Redesigning a minibinder against glutathione peroxidase

A tryptophan in a loop was the most distinctive residue of this site on glutathione peroxidase, offering a broad ring to pack against and an NH to donate a hydrogen bond. The site also took in other loop residues and a strand carrying aspartate, arginine and tyrosine.

Target sequence: MASQSKTGSVYDFTVKDARGNDVDLSTYKGKVLLIVNVASQCGLTNSNYTELSQLYEKYKNQGLEILAFPCNQFGGQEPGNNEQILETACTRFKAEFPIFDKVEVNGDNAAPLYKHLKSSKGGLFGDSIKWNFSKFLVDKEGNVVDRYAPTTSPLSIEKDVKKLLGIA

Starting binder, 64 residues long: MTLEEKFEMVLRLMVKAVRQYKSGEISKEEFHRQFDNLMDYAKEHLPADRIDKILVIARDVLHR

Modelled complex:
């Protein structure tokens, strides 16, 4: 029986940075991507930002990129505008990875990137993003290879990141 | 069910799922299925601060 599975590349998408400028994700070709929907007022915020920063510091020069997308759809826990969100991430949480324009991740107005991410694992049930700090892992070819629940700490993903980077 | 009873039920089931996943008793796919079902219920029946508390506890169970 022939497979009907289709996976697109995240590199086919354009997103908005925090200033509203277009960013073509093809600029990240050859990197391993960890894509995370974030919020500044969630009980998971401190631990996730801390560990994402630690992971990024360790692997950014070896080809890891972390793409953070603010989203207010879960408990209203990211209410500010892009300027406020960026200020908090940079000054309180010391984030050095890119933080993009606030997006929706579920529903008819979900960002096209997130529609792609959700469909790439072929989910049968519970296809929507369920809370803040859901994570998607993307290989160097732009294929979505894994998805992680909000309870999964960023540092616990290190083994999978190292594998995709080709570092034992 | 009262709010507290709903909270305690979701917490108990989430912690159980996390423990089963951590021990290898259930697969990652099965854990995601149970997680998603519990979150769908929680979003309908619990306020966000209670959901956050459940997830913080579950994270701690998973990574301790």
């Amino acid at each position: 029986m022939a497979s009907q599975s289709k996976t697109g590349s995240v590199y086919d998408f354009t997103v908005k940075d925090a200033r509203g400028n277009d960013v073509d994700l093809s600029t990240y070709k050859g990197k391993v991507l960890l894509i995370v929907n974030v919020a500044s007022q969630c009980g998971l915020t401190n631990s996730n930002y801390t560990e994402l920063s630690q992971l990024y510091e360790k692997y950014k020069n070896q080809g890891l990129e972390i793409l953070a997308f603010p989203c207010n759809q879960f408990g209203g826990q990211e209410p500010g505008n892009n300027e406020q969100i960026l200020e908090t991430a940079c000054t309180r949480f010391k984030a050095e990875f890119p933080i993009f324009d606030k997006v929706e991740v579920n529903g008819d107005n979900a960002a096209p990137l997130y529609k792609h991410l959700k469909s790439s694992k072929g989910g049968l049930f519970g296809d929507s993003i369920k809370w803040n700090f859901s994570k998607f892992l993307v290989d160097k070819e732009g294929n979505v290879v894994d998805r992680y629940a909000p309870t999964t700490s960023p540092l616990s993903i290190e083994k999978d990141v190292k594998k995709l980077l080709g570092i034992a | 069910m009262t709010l507290e009873e709903k909270f305690e039920m979701v917490l108990r089931l989430m912690v159980k799922a996390v423990r089963q996943y951590k021990s290898g008793e259930i697969s990652k796919e099965e854990f995601h299925r149970q997680f998603d079902n519990l979150m769908d219920y929680a979003k309908e029946h619990l306020p966000a601060d209670r959901i956050d508390k459940i997830l913080v506890i579950a994270r701690d169970v998973l990574h301790r």

The binder's second and third helices formed the interface, surrounding that tryptophan, target W131, with M39, K43, A48, I51, D52 and L55. All structures and outcomes here were computed, and none came from an experiment. Each design was made from the best one so far, called the template.

Design 1. K6H changed a lysine in the binder's first helix that had no lasting contact with the target. The thing to know about K6H is that it strengthened the predicted interaction, so it entered the template. The histidine made no lasting contact either, leaving the gain unexplained.

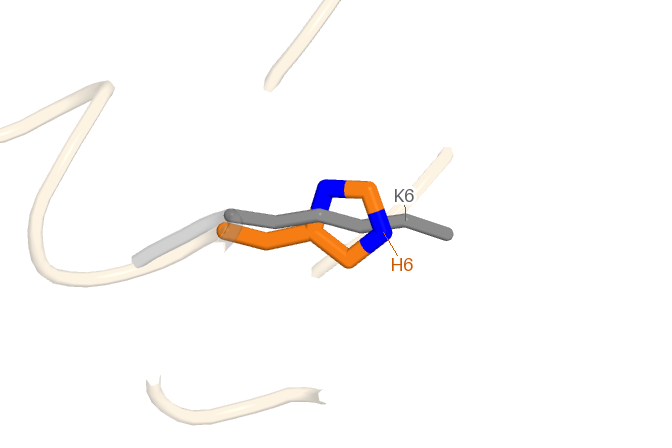
K6H, with the old side chain gray and the new one orange; target residues, blue in close-ups, are too distant to be drawn. Only one of the repeated predictions is pictured each time, with dashes for its possible hydrogen bonds; a bond that most other predictions lack is treated as absent in the text.

Design 2. A48E and L55F changed the third helix, where A48 rested on target W131 and L55 lay against target L44, W131 and T151. What the pair produced was far weaker predicted binding. The binder could no longer be placed reliably. Added charge or bulk may have disrupted the fit around W131, but neither change was tested alone.

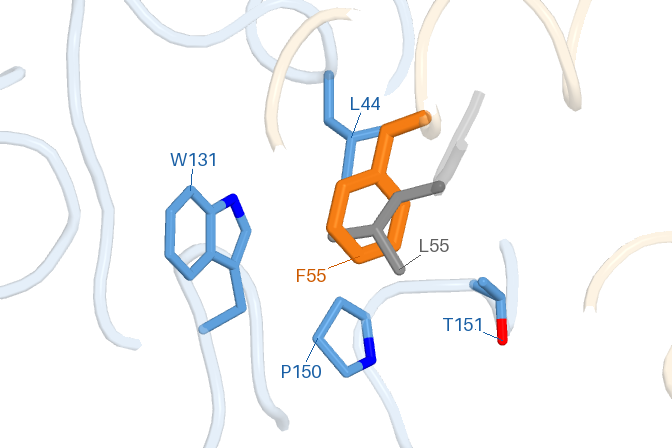
L55F with target L44, W131, P150 and T151.

Design 3. K28E and H32N changed the second helix. K28 formed a salt bridge with target D146, H32 lay against target F125, R147, Y148 and A149, and both hydrogen-bonded to the R147 backbone. Next to the template, this variant was predicted to bind far worse. Neither new residue held on to the target. Repulsion between E28 and target D146 was a plausible cause, though the pairing left that uncertain.

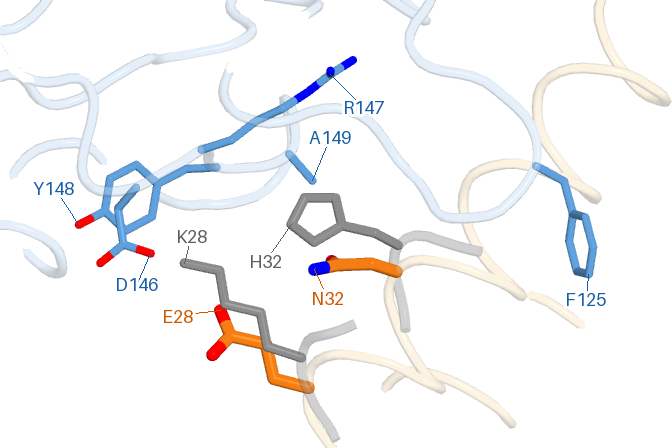
K28E and H32N with target F125 and D146 through A149.

Design 4. K28N put a shorter, neutral amide in place of the lysine that paired with target D146. The change weakened the predicted interaction. N28 only grazed target F125, D146 and R147, suggesting that the salt bridge and backbone hydrogen bond had gone without a substitute in this setting.

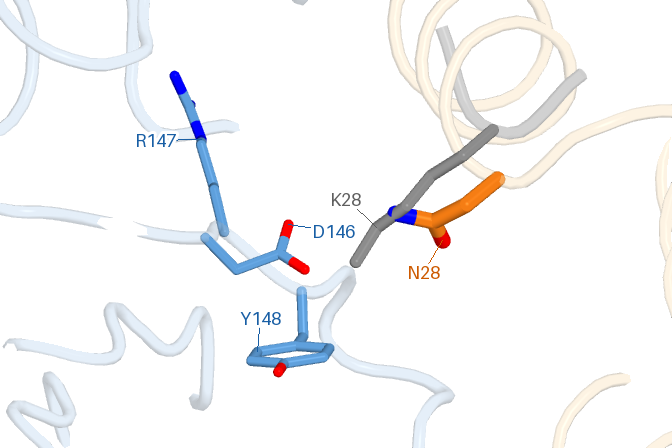
K28N with target D146, R147 and Y148.

Design 5. H32V replaced the histidine that lay along the target strand and bonded to its backbone. What H32V produced was much weaker modelled binding. Valine merely brushed target G123, and binder E29 lost contact with target L124. A side chain unable to hydrogen-bond probably suited this stretch of backbone poorly.

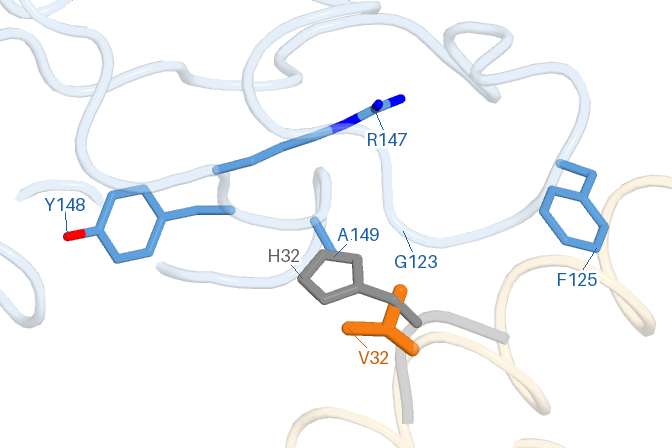
H32V with target G123, F125, R147, Y148 and A149.

Design 6. L62I altered a leucine near the end of the third helix that lightly touched target T151 and T152. Next to the template, the L62I variant bound worse in the prediction. I62 still grazed T151, but despite gains elsewhere, binder H63 lost its contact with target T152 and its backbone bonds to target T151 and S153. Isoleucine branches close to the main chain and may have displaced its neighbor.

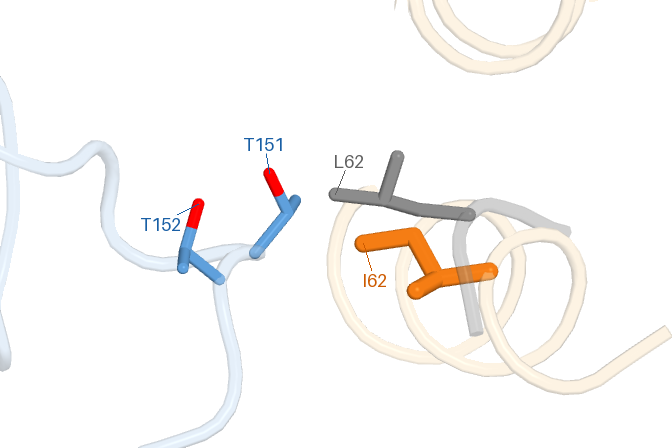
L62I with target T151 and T152.

Design 7. F35E put an acid in place of a second-helix phenylalanine that sat against target A149 and P150. The thing to know about F35E is that it greatly weakened the computed interaction. E35 hydrogen-bonded to target T151, but the ring's packing vanished and binder K28 lost its bond to the target backbone. The polar contact apparently could not make up for uncovering a nonpolar patch.

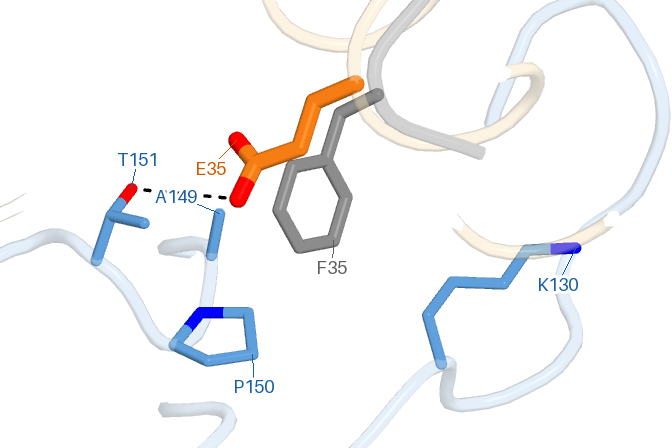
F35E with target K130, A149, P150 and T151.

Design 8. I51W enlarged a third-helix residue that leaned on target W131. What it produced was far weaker predicted binding. No trustworthy arrangement of the complex emerged, perhaps because there was no room for a second tryptophan beside the target's own.

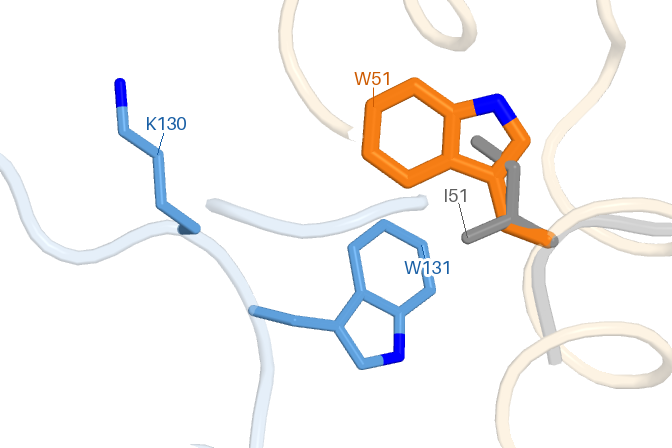
I51W with target K130 and W131.

Design 9. K28L swapped the lysine bonded to target D146 and R147 for a hydrophobic residue. Against the template, this variant was expected to bind far worse. L28 found no stable partner, and binder H32 came away from target F125, Y148 and A149. Losing the polar anchor seemed to loosen this whole end of the interface.

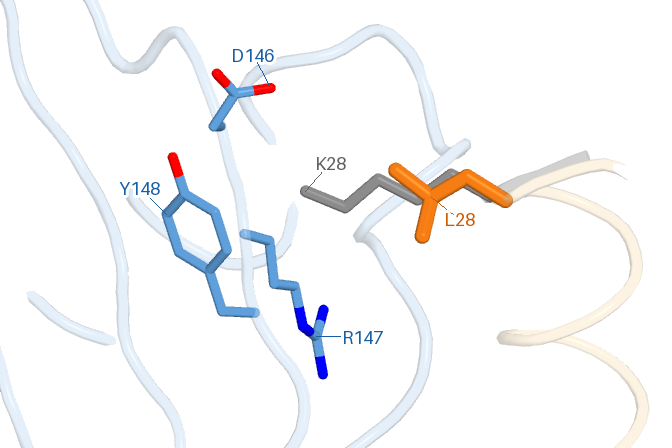
K28L with target D146, R147 and Y148.

Design 10. F31Y and D40Y placed two tyrosines in the second helix, where F31 skimmed target A149 and T151 and D40 formed a salt bridge with target K130. Together they sharply weakened the predicted interaction. The binder's position became uncertain. Loss of the salt bridge was a possible reason, but this design could not separate the changes.

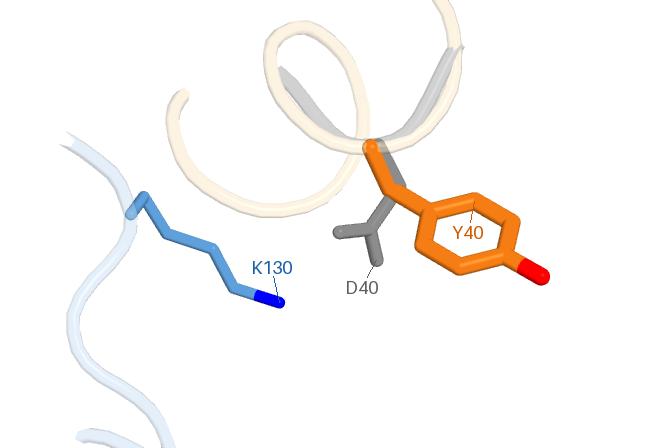
D40Y with target K130, the variant overlaid on the template's pose.

Design 11. V56P and L62A changed the third helix, where V56 touched target G43 and L62 grazed target T151 and T152. What they produced was much weaker computed binding, with no dependable placement on the target. Proline lacks the backbone NH that a helix needs and may have distorted this one, although L62A could also have contributed.

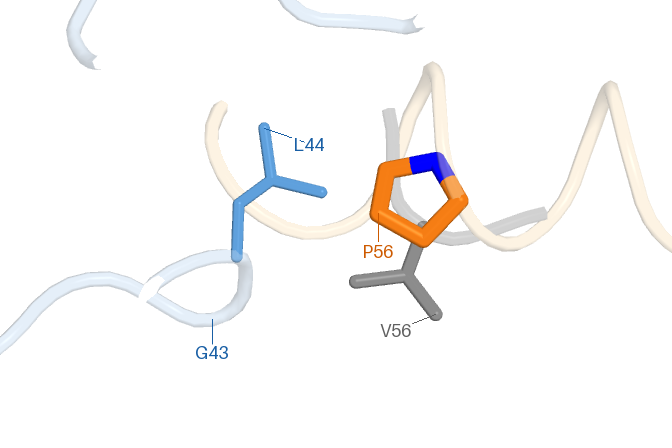
V56P with target G43 and L44, the variant overlaid on the template's pose.

Design 12. F31W enlarged the ring that skimmed target A149 and T151. Next to the template, the variant was predicted to bind about equally well, and it was not kept. W31 touched the same residues just as lightly, so the extra bulk apparently fitted without adding anything useful.

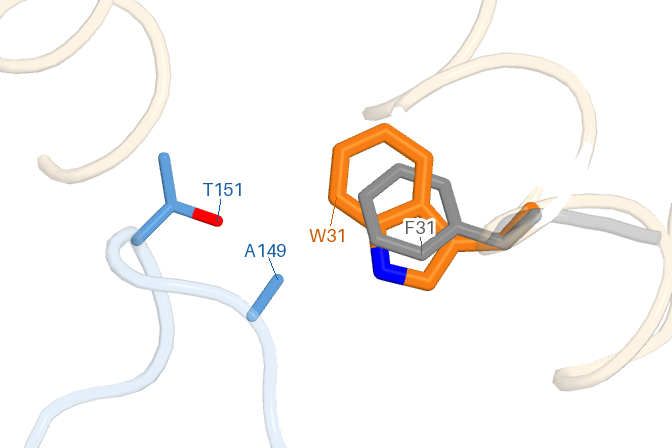
F31W with target A149 and T151.

Design 13. F31L exchanged the same ring, at the edge of target A149 and T151, for a smaller aliphatic side chain. The thing to know about F31L is that it weakened the modelled interaction. L31 had no persistent target contact, binder K28 lost its backbone bond, and binder H32 left target F125 and Y148. An aromatic ring here may have helped to seat its neighbors.

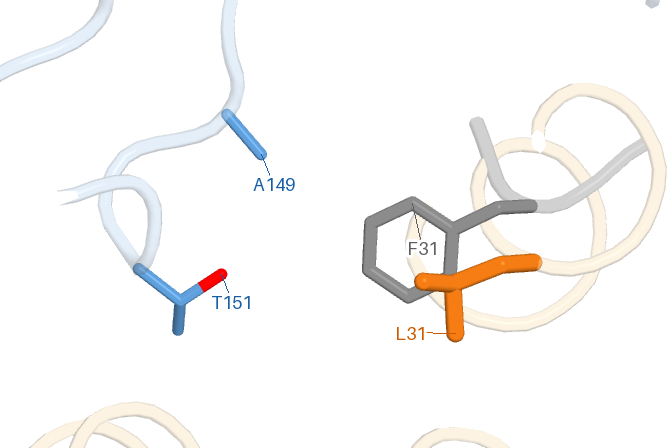
F31L with target A149 and T151.

Design 14. L62S and H63N changed the end of the third helix. L62 grazed target T151 and T152, while H63 lay against target T152 and S153 and bonded to the backbone of T151 and S153. What the pair produced was essentially unaltered predicted binding, and the template stayed. N63 hydrogen-bonded to S153 and S62 brushed T151. New packing elsewhere, including binder A58 against target T151, may have offset the losses.

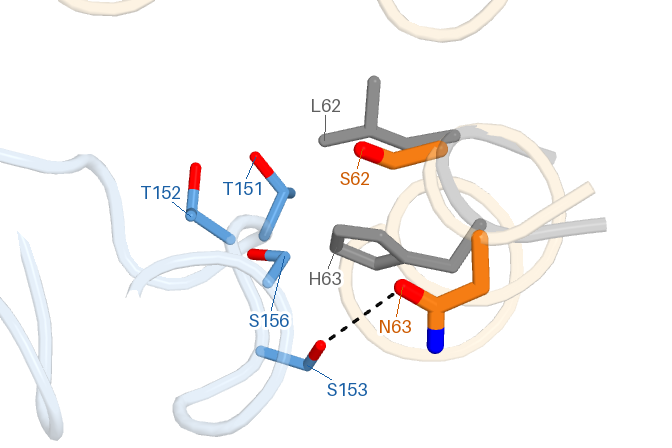
L62S and H63N with target T151, T152, S153 and S156.

Design 15. K28N and H32N replaced the lysine paired with target D146 and the histidine lying along the target strand. Next to the template, this variant was predicted to bind better, and both changes were carried forward. N28 hydrogen-bonded to target D146 and the R147 backbone and touched Y148. N32 bonded to the backbone of target R147 and A149, and binder D36 gained a salt bridge with R147. K28N alone had hurt, and H32N had fared badly beside E28, so the effects depended on context. Two short amides perhaps let the helix settle against the strand in a way that one could not.

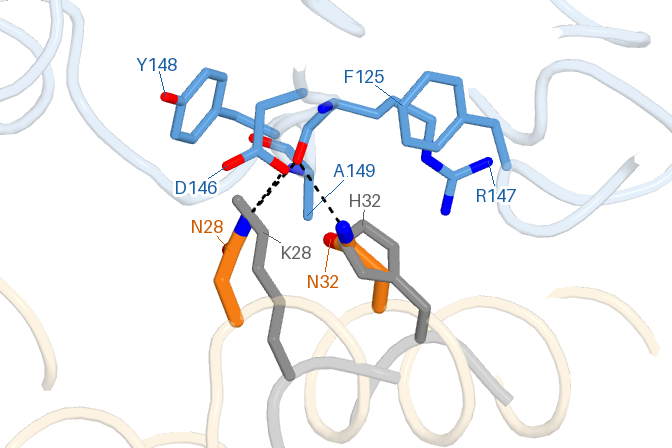
K28N and H32N with target F125 and D146 through A149.

Design 16. I51L moved a branch in the side chain resting on target W131. The change weakened the predicted interaction relative to the new template. L51 still lay against W131, so the contacts did not explain the loss.

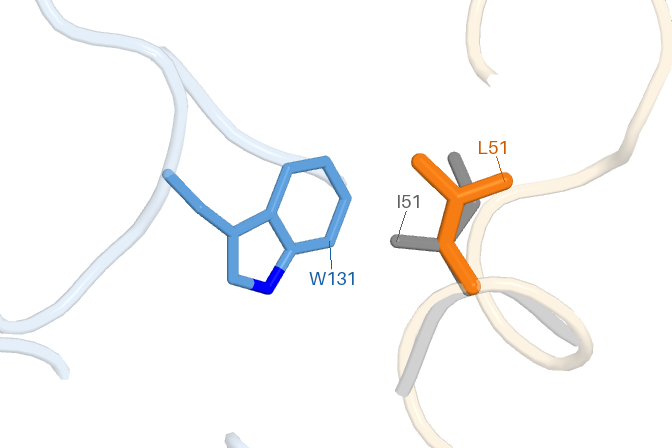
I51L with target W131.

Design 17. D52E lengthened a third-helix acid that touched target C42 and hydrogen-bonded to target Q77, W131 and the G43 backbone. What D52E produced was weaker computed binding. E52 kept the bonds to G43 and Q77 but lost the one to W131, and binder L55 parted from target L44. The extra methylene probably put the carboxylate out of line with the tryptophan.

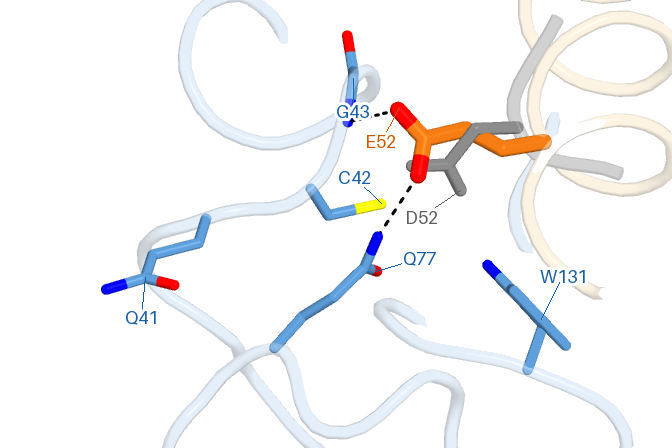
D52E with target Q41, C42, G43, Q77 and W131.

Design 18. F31Y added a hydroxyl to the ring that, in this template, rested on target A149. Next to the template, the F31Y variant was predicted to bind better, and it was kept. Y31 held that contact and hydrogen-bonded to target T151, while binder D40 and H63 gained packing against target K130 and T152, respectively. The hydroxyl likely added a polar link without sacrificing the ring. This cast suspicion on D40Y in design 10, although the templates differed.

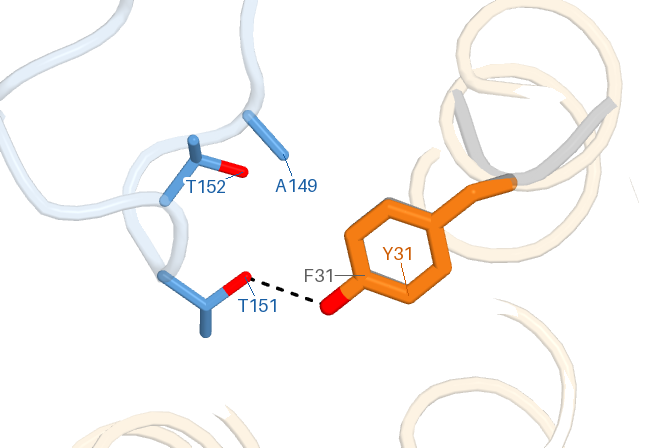
F31Y with target A149, T151 and T152.

The best design overall was design 18, which carried K6H, K28N, F31Y and H32N and was predicted to bind far better than the starting binder.

Final sequence: MTLEEHFEMVLRLMVKAVRQYKSGEISNEEYNRQFDNLMDYAKEHLPADRIDKILVIARDVLHR

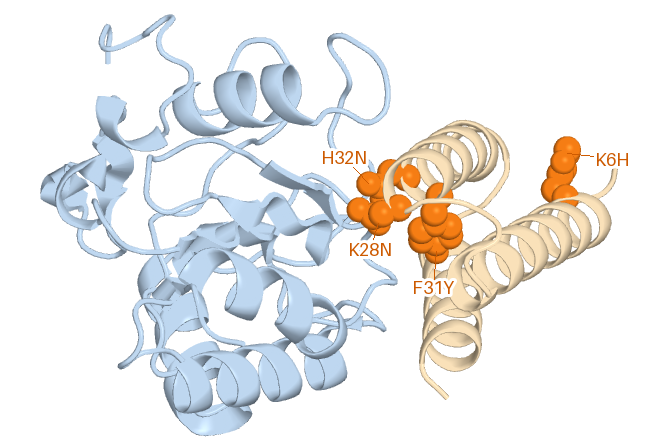
The final complex, with the target pale blue, the binder pale orange and side chains that differ from the start as orange spheres.

Along the target's D146 to A149 stretch, the predictions favored short hydrogen-bonding side chains, with asparagines at binder positions 28 and 32 introduced together. Beside target A149 to T151, they favored aromatic rings: binder F35 for nonpolar cover, and Y31 for packing plus a hydrogen bond. Around target W131, they favored keeping binder A48, I51 and L55, with the short acid D52 bonding to the ring and D40 pairing with target K130, although positions 40, 48 and 55 were changed only in pairs. Binder positions 62 and 63 tolerated a small polar pair, while isoleucine at 62 was disfavored. The predictions also argued against aliphatic residues at 28, 31 or 32, an acid at 35, a reshaped or larger side chain at 51 and, less certainly, an acid at 28 or a proline within the third helix.